Mutating an antibody Fv against the bacterial hydrogenase assembly protein HypC

The target, HypC: MCLAIPARILERKDDLAIVELEGVKRECSLQLLPEACAGDWVILHAGFAIERLDEESAMETLNLLSSVFEAETSKNES

The starting Fv: VH: EVQLVQSGAEVKKPGESLKISCKGSGYNFKYSRIGWVRQMPGKGLEWMGIIDVEIDDIRYSPSFQGQVTISADKSITTAYLQWSSLKASDTAMYYCARVMKKGYSLVLNLWGQGTLVTVSS VL: DIVMTQTPLSSPVTLGQPASISCRSSQSLLSSNGYDFLSWLQQRPGQPPRLLIYEASNRYSGVPDRFSGSGAGTDFTLKISRVEAEDVGVYYCMQTIQEPWTFGGGTKVEIK

Binder residues carry H: for the heavy chain or L: for the light chain, and target residues have no prefix. Numbering runs sequentially along each chain rather than following an antibody scheme. The site combines strand residues, including R8, E20, D40, W41 and R52, with loop residue D54 and a helical surface bearing E55, E56, M59, L62 and N63.

Every structure and every effect on binding here is a computational prediction, not a measurement. Each design is compared with the template, meaning the best design so far.

1. Problem: In CDR-H1, H:R33 forms a salt bridge with E55 while lying near the like-charged R8. If the template acquires H:R33->G, which way does binding move? Solution: Downward, most likely. No reliable pose emerges, but glycine has no side chain to pair with E55, which may explain the loss.

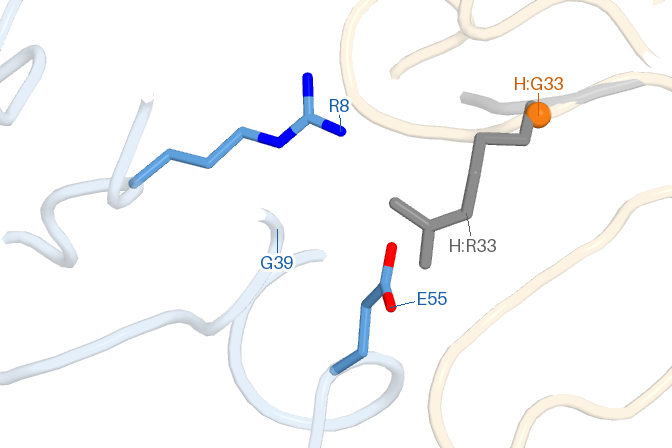
H:R33->G overlaid on the template's pose, with the old side chain gray, the new residue orange and target residues R8, G39 and E55 blue. Throughout, dashed lines are the polar contacts of just the one model drawn; the text goes by what most predictions agree on, which may be fewer bonds.

2. Problem: H:R33->Y puts an aromatic ring in place of the same partner of E55. Would you keep it or drop it? Solution: Drop it; predicted binding suffers. The pose is again uncertain, though the result suggests that bulk cannot replace the positive charge.

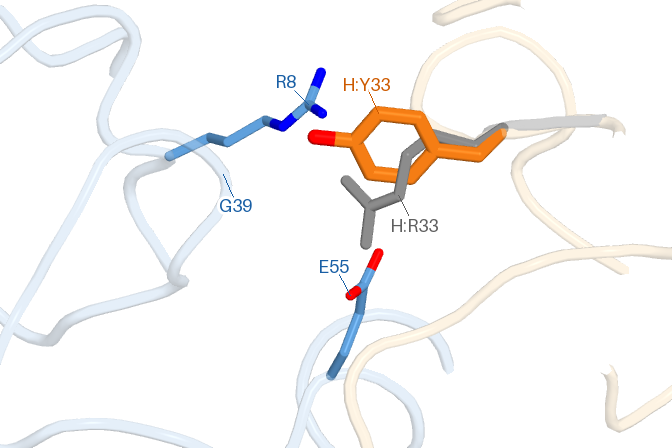
H:R33->Y overlaid on the template's pose, near R8, G39 and E55.

3. Problem: In CDR-H2, H:E54 pairs with R8 but sits close to the acidic E20. How does binding shift, if at all, with H:E54->L? Solution: It shifts upward in the prediction, and this design becomes the template. Leucine rests against R8 and E20, while H:Y31 gains contact with E20 and a hydrogen bond to the E22 backbone. Removing the repulsion and adding nonpolar contact apparently outweighs the lost salt bridge.

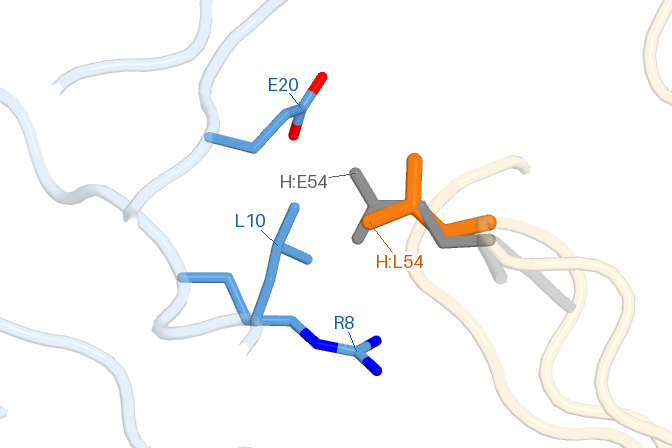
H:E54->L beside R8, L10 and E20.

4. Problem: H:R33 still bridges to E55. Does H:R33->H undermine what the template does well? Solution: Yes, it weakens modelled binding. Histidine offers E55 a hydrogen bond instead, and H:K102 loses its salt bridge to D54. A shorter, mostly neutral side chain is probably a poorer partner for the carboxylate.

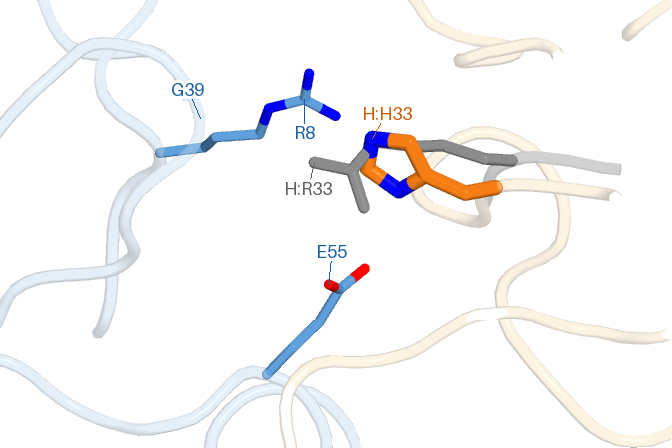
H:R33->H with R8, G39 and E55.

5. Problem: In the template, H:N28 of CDR-H1 only grazes E22 and M59. Is H:N28->P likely to harm binding? Solution: No, it is likely beneficial, and the mutation is carried forward. Proline settles against M59 and N63. Its nonpolar ring plausibly suits this helical surface and may also steady the loop.

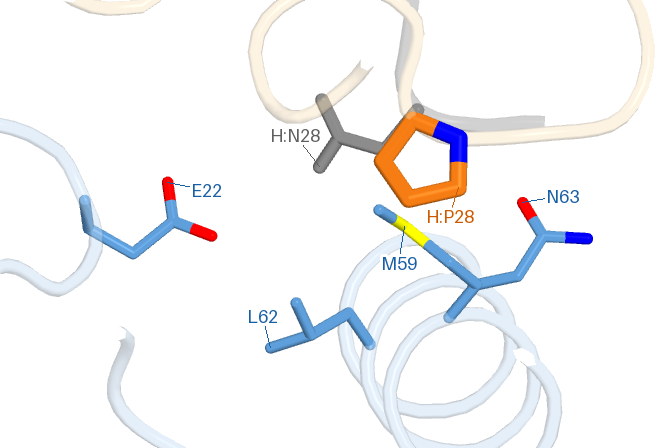
H:N28->P among E22, M59, L62 and N63.

6. Problem: In CDR-H3, H:M100 lies across E55, E56 and M59. Supposing the template takes on H:M100->V, where does binding go? Solution: Probably nowhere, so the template keeps methionine. Valine reaches only E55, and CDR-H1 loses some contact with M59 and N63. A hydrogen bond gained between H:N109 and E56 may compensate.

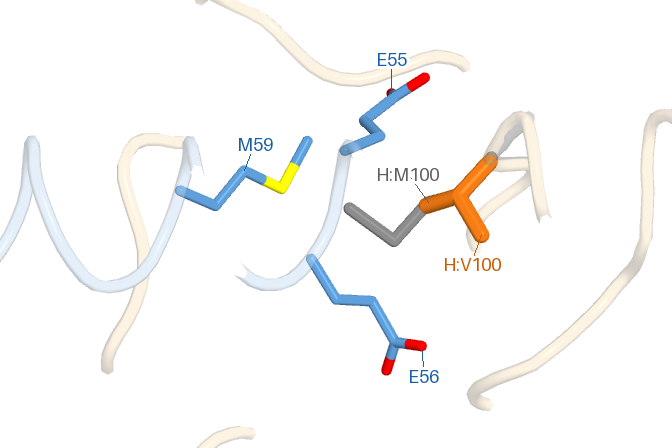
H:M100->V beside E55, E56 and M59.

7. Problem: The template's H:N109, in CDR-H3, just brushes E56. Should H:N109->Y be kept or dropped? Solution: Dropped, as computed binding declines. Tyrosine finds no lasting contact, H:R98 loses its salt bridge to E56, and H:M100 leaves M59. The ring may unsettle its neighbours by more than new CDR-H1 bonds to E20 and G39 can repay.

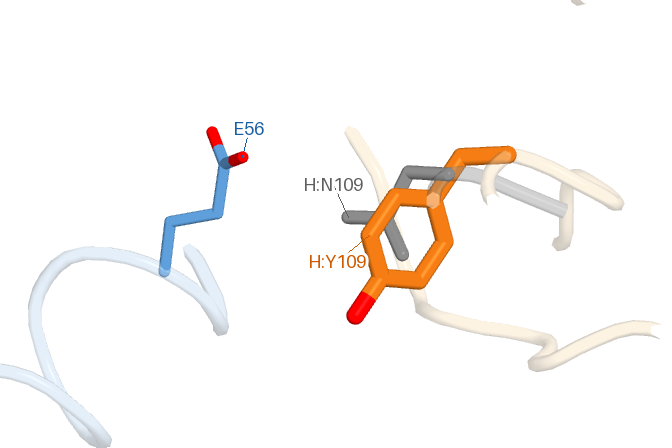
H:N109->Y shown with E56.

8. Problem: In CDR-H2, H:D52 makes a salt bridge with R8. Can you tell how binding responds to H:D52->I? Solution: It is predicted to fall steeply. There is no dependable pose to inspect, but isoleucine cannot balance the charge of R8, a job that may matter especially with H:R33 nearby.

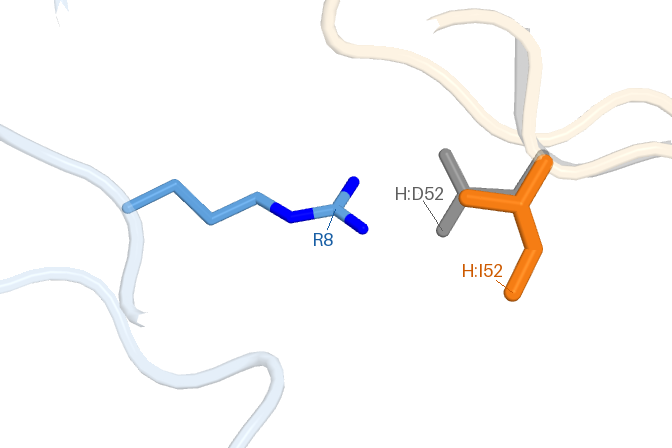
H:D52->I overlaid on the template's pose, near R8.

9. Problem: In CDR-H3, H:Y104 leans on R52. Does H:Y104->P undercut the template? Solution: Yes, expected binding is weaker. Proline makes no consistent contact, and both the H:G103 backbone bond to R52 and the H:R98 bridge to E56 disappear. Losing the aromatic face and constraining the backbone probably both contribute.

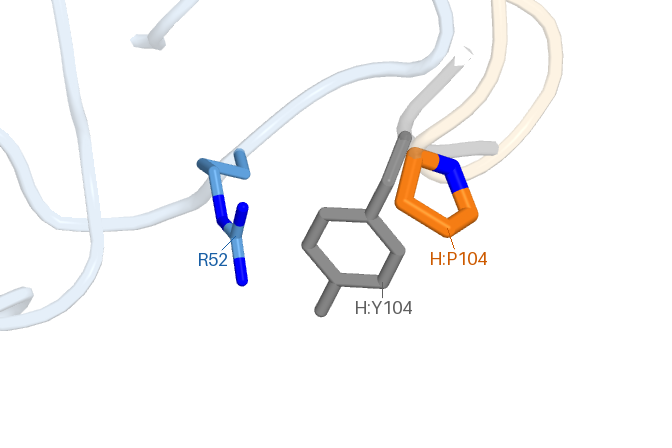
H:Y104->P shown with R52.

10. Problem: In CDR-H1, H:S32 has only a glancing contact with M59. Is H:S32->G likely to be harmful? Solution: No, it is predicted to help, and it joins the template. Glycine hardly meets M59 either, but H:R33 gains a hydrogen bond to the G39 backbone as H:Y31 slips off M59. The benefit seems indirect, perhaps from a loop freer to position the arginine.

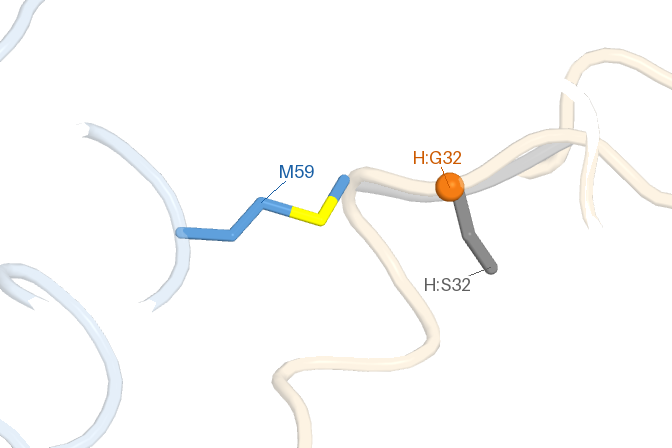
H:S32->G near M59.

11. Problem: The backbone of H:G26, in CDR-H1, hydrogen-bonds to N63. If the template gains H:G26->T, in which direction does binding move? Solution: Far downward, by the prediction. Threonine has no stable hold on the target, and CDR-H3 loses contacts with E56 and M59. Glycine may permit a backbone shape that a branched residue resists.

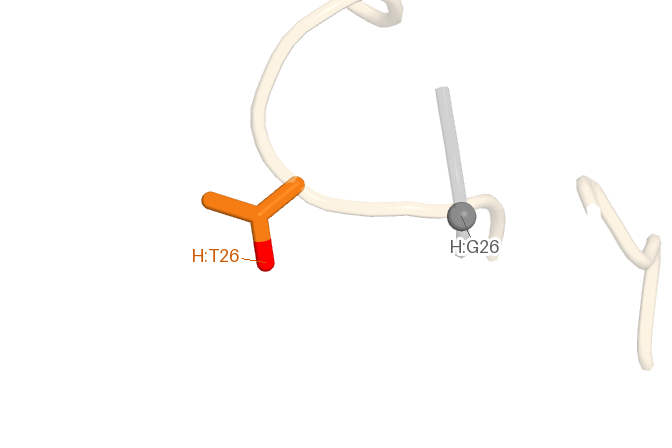
H:G26->T with the template overlaid on the new pose and no target residue close enough to draw.

12. Problem: Next along the loop, H:Y27 skims M59 and N63. Would you retain H:Y27->P or discard it? Solution: Discard it; modelled binding suffers badly. Proline does nestle against L62 and N63, but H:G26 loses its bond to N63, H:R33 to G39 and H:R98 to E56. Tyrosine probably supports the loop's shape despite making little contact itself.

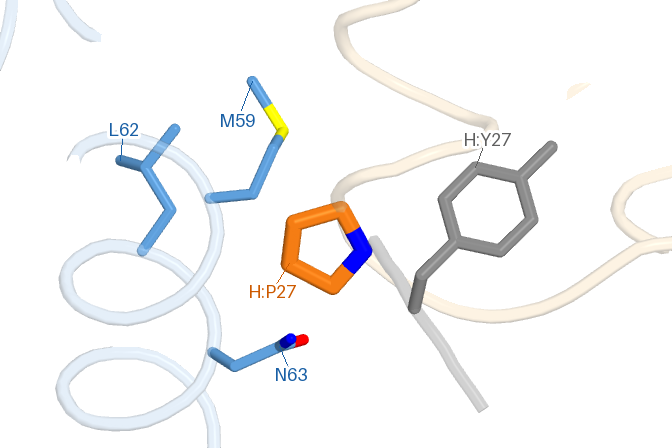
H:Y27->P near M59, L62 and N63, with the template overlaid on the new pose.

13. Problem: H:R33, still close to R8, now engages both E55 and the G39 backbone. How, if at all, does H:R33->Y shift binding in this template? Solution: The computed shift is sharply downward. Tyrosine hydrogen-bonds to R8 but gives up both of arginine's bonds, which appear to be worth much more than relief from the like charge.

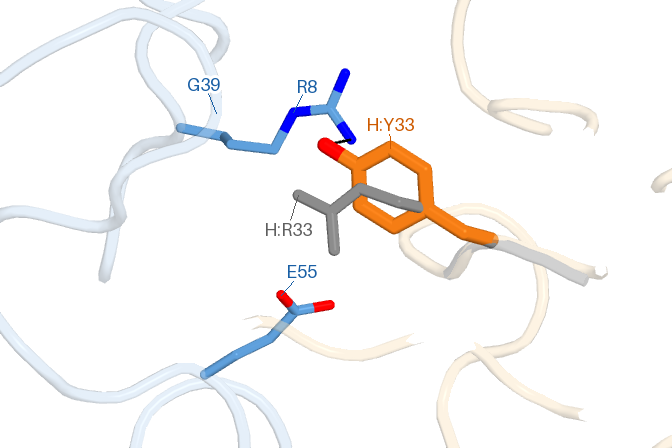
H:R33->Y with R8, G39 and E55.

14. Problem: H:Y104->Q swaps the ring lying against R52 for a flexible amide. Does it erode the template's strengths? Solution: Yes, predicted binding drops. Glutamine scarcely reaches R52, and the links from H:R33 to G39 and H:R98 to E56 are lost. Together with the proline design, this suggests that R52 favors a broad aromatic surface.

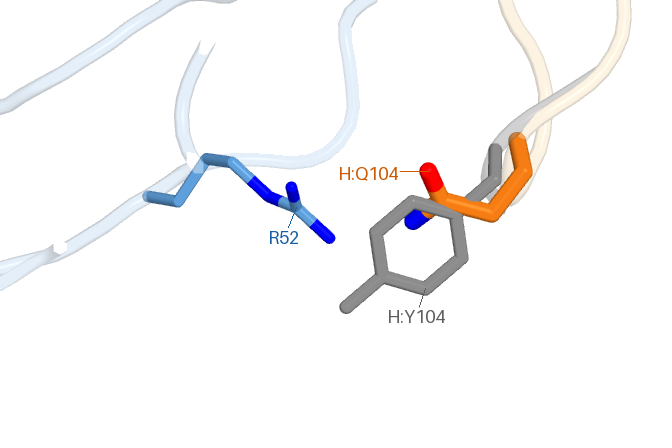
H:Y104->Q shown with R52.

15. Problem: In CDR-H3, H:G103 hydrogen-bonds to R52 through its backbone. Is H:G103->Y likely to hurt binding? Solution: Yes, the expected harm is large. The backbone bond survives, tyrosine adds contact with D54, and CDR-H1 gains contacts too, although H:R33 lets go of G39. These changes do not explain so large a loss.

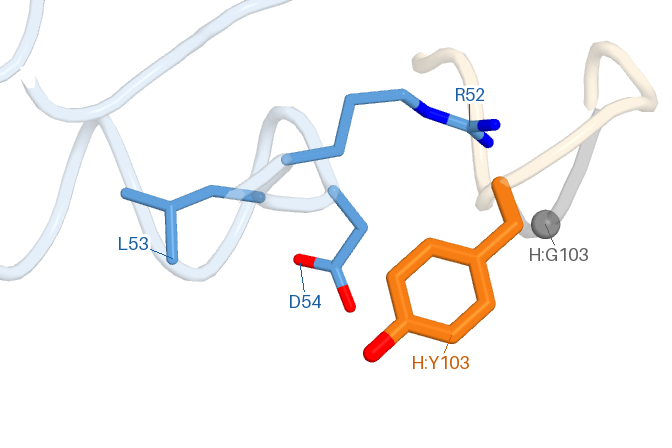
H:G103->Y beside R52, L53 and D54.

16. Problem: H:P28 now rests on M59. Were the template to acquire H:P28->V, which way would binding go? Solution: It probably stays flat, and proline remains. Valine meets L62 and N63, while H:Y27 and H:Y31 cover M59. That may offset the contacts lost between H:L54 and E20 and between H:R98 and E56.

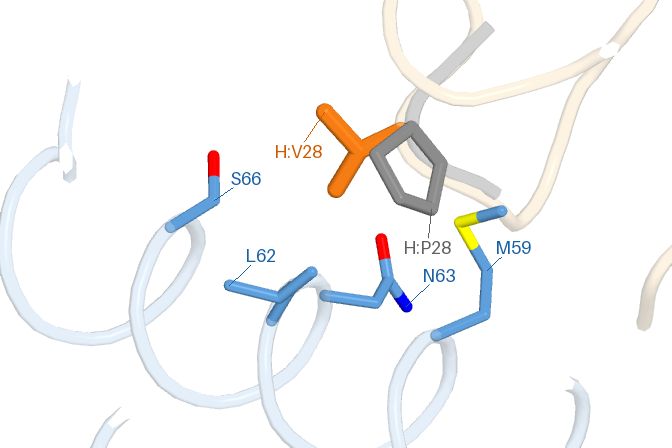
H:P28->V among M59, L62, N63 and S66.

17. Problem: H:D52->E lengthens the acid that pairs with R8 by one carbon. Keep it or drop it? Solution: Drop it; predicted binding is much worse. Glutamate only fleetingly meets R8, H:R33 loses G39 and H:L54 leaves E20, despite CDR-H1 gains at E22 and L62. As isoleucine also fares badly, this position seems to need both aspartate's charge and its reach.

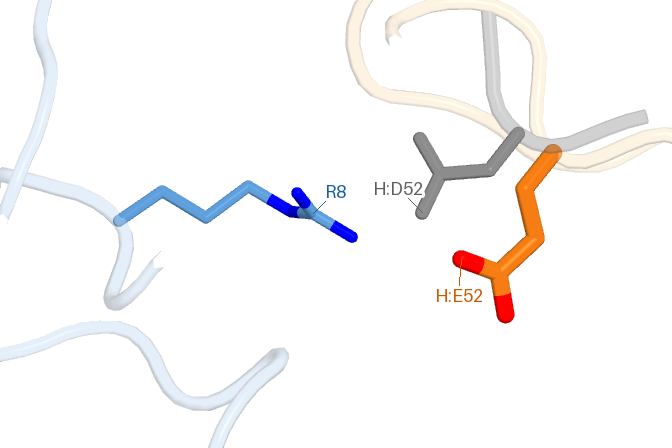
H:D52->E shown with R8.

18. Problem: H:G103->E adds an acidic side chain where glycine's backbone bonds to R52. Does it undermine the template? Solution: Yes, computed binding weakens. The backbone bond persists, but no salt bridge forms with R52, and H:R33 again loses G39. Since tyrosine is also unfavorable, the loop may depend on glycine's small size or backbone freedom.

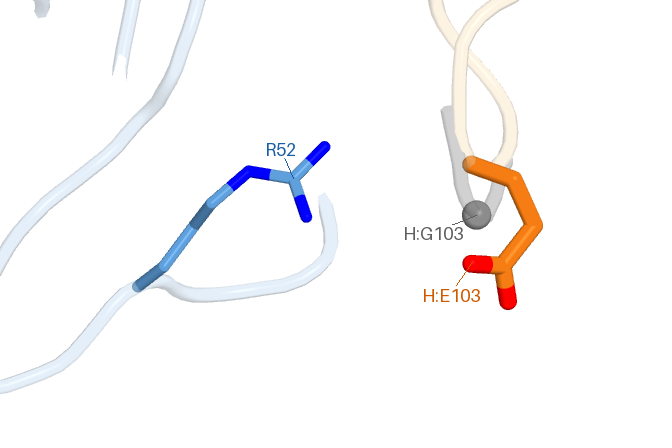
H:G103->E shown with R52.

The best design overall is design 10, which carries H:E54->L, H:N28->P and H:S32->G. It is predicted to bind far better than the starting Fv, with moderate confidence in its modelled interface.

Its sequence: VH: EVQLVQSGAEVKKPGESLKISCKGSGYPFKYGRIGWVRQMPGKGLEWMGIIDVLIDDIRYSPSFQGQVTISADKSITTAYLQWSSLKASDTAMYYCARVMKKGYSLVLNLWGQGTLVTVSS VL: DIVMTQTPLSSPVTLGQPASISCRSSQSLLSSNGYDFLSWLQQRPGQPPRLLIYEASNRYSGVPDRFSGSGAGTDFTLKISRVEAEDVGVYYCMQTIQEPWTFGGGTKVEIK

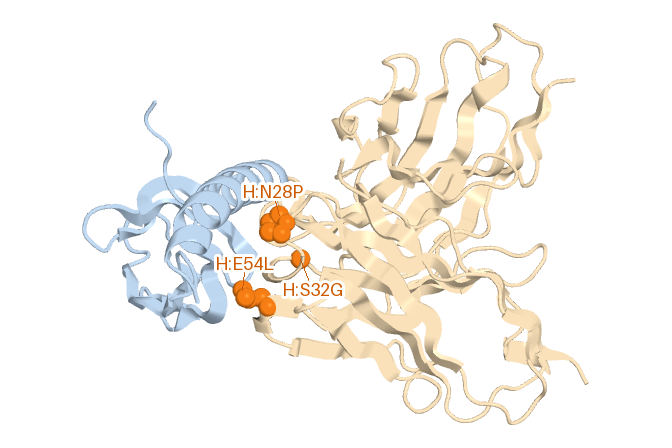
The final complex, with HypC pale blue, the binder pale orange and side chains that differ from the start as orange spheres.

Against this target, the predictions favor precisely placed charges: a short acid at H:52 for R8, and arginine at H:33 for E55 and the G39 backbone. In the model, H:R98, H:K101 and H:K102 supply positive partners for D40, D54 and E56, L:Y60 hydrogen-bonds to E56, and H:Y31 lies against E20, W41 and L62, though no design tests these residues directly.

Around those charges, the predictions favor an aromatic ring at H:104 against R52, a nonpolar side chain at H:54 beside R8 and E20, and a compact one such as proline or valine at H:28 against the helix. H:100 accepts methionine or valine. Glycine is preferred at H:26, H:32 and H:103, and tyrosine at H:27, probably for loop shape.

They disfavor an acid at H:54 next to E20, a bulky ring at H:109, proline at H:27 or H:104, and even a conservative lengthening of H:D52. A new contact is a poor guide on its own, because it can come at the cost of bonds elsewhere in the interface.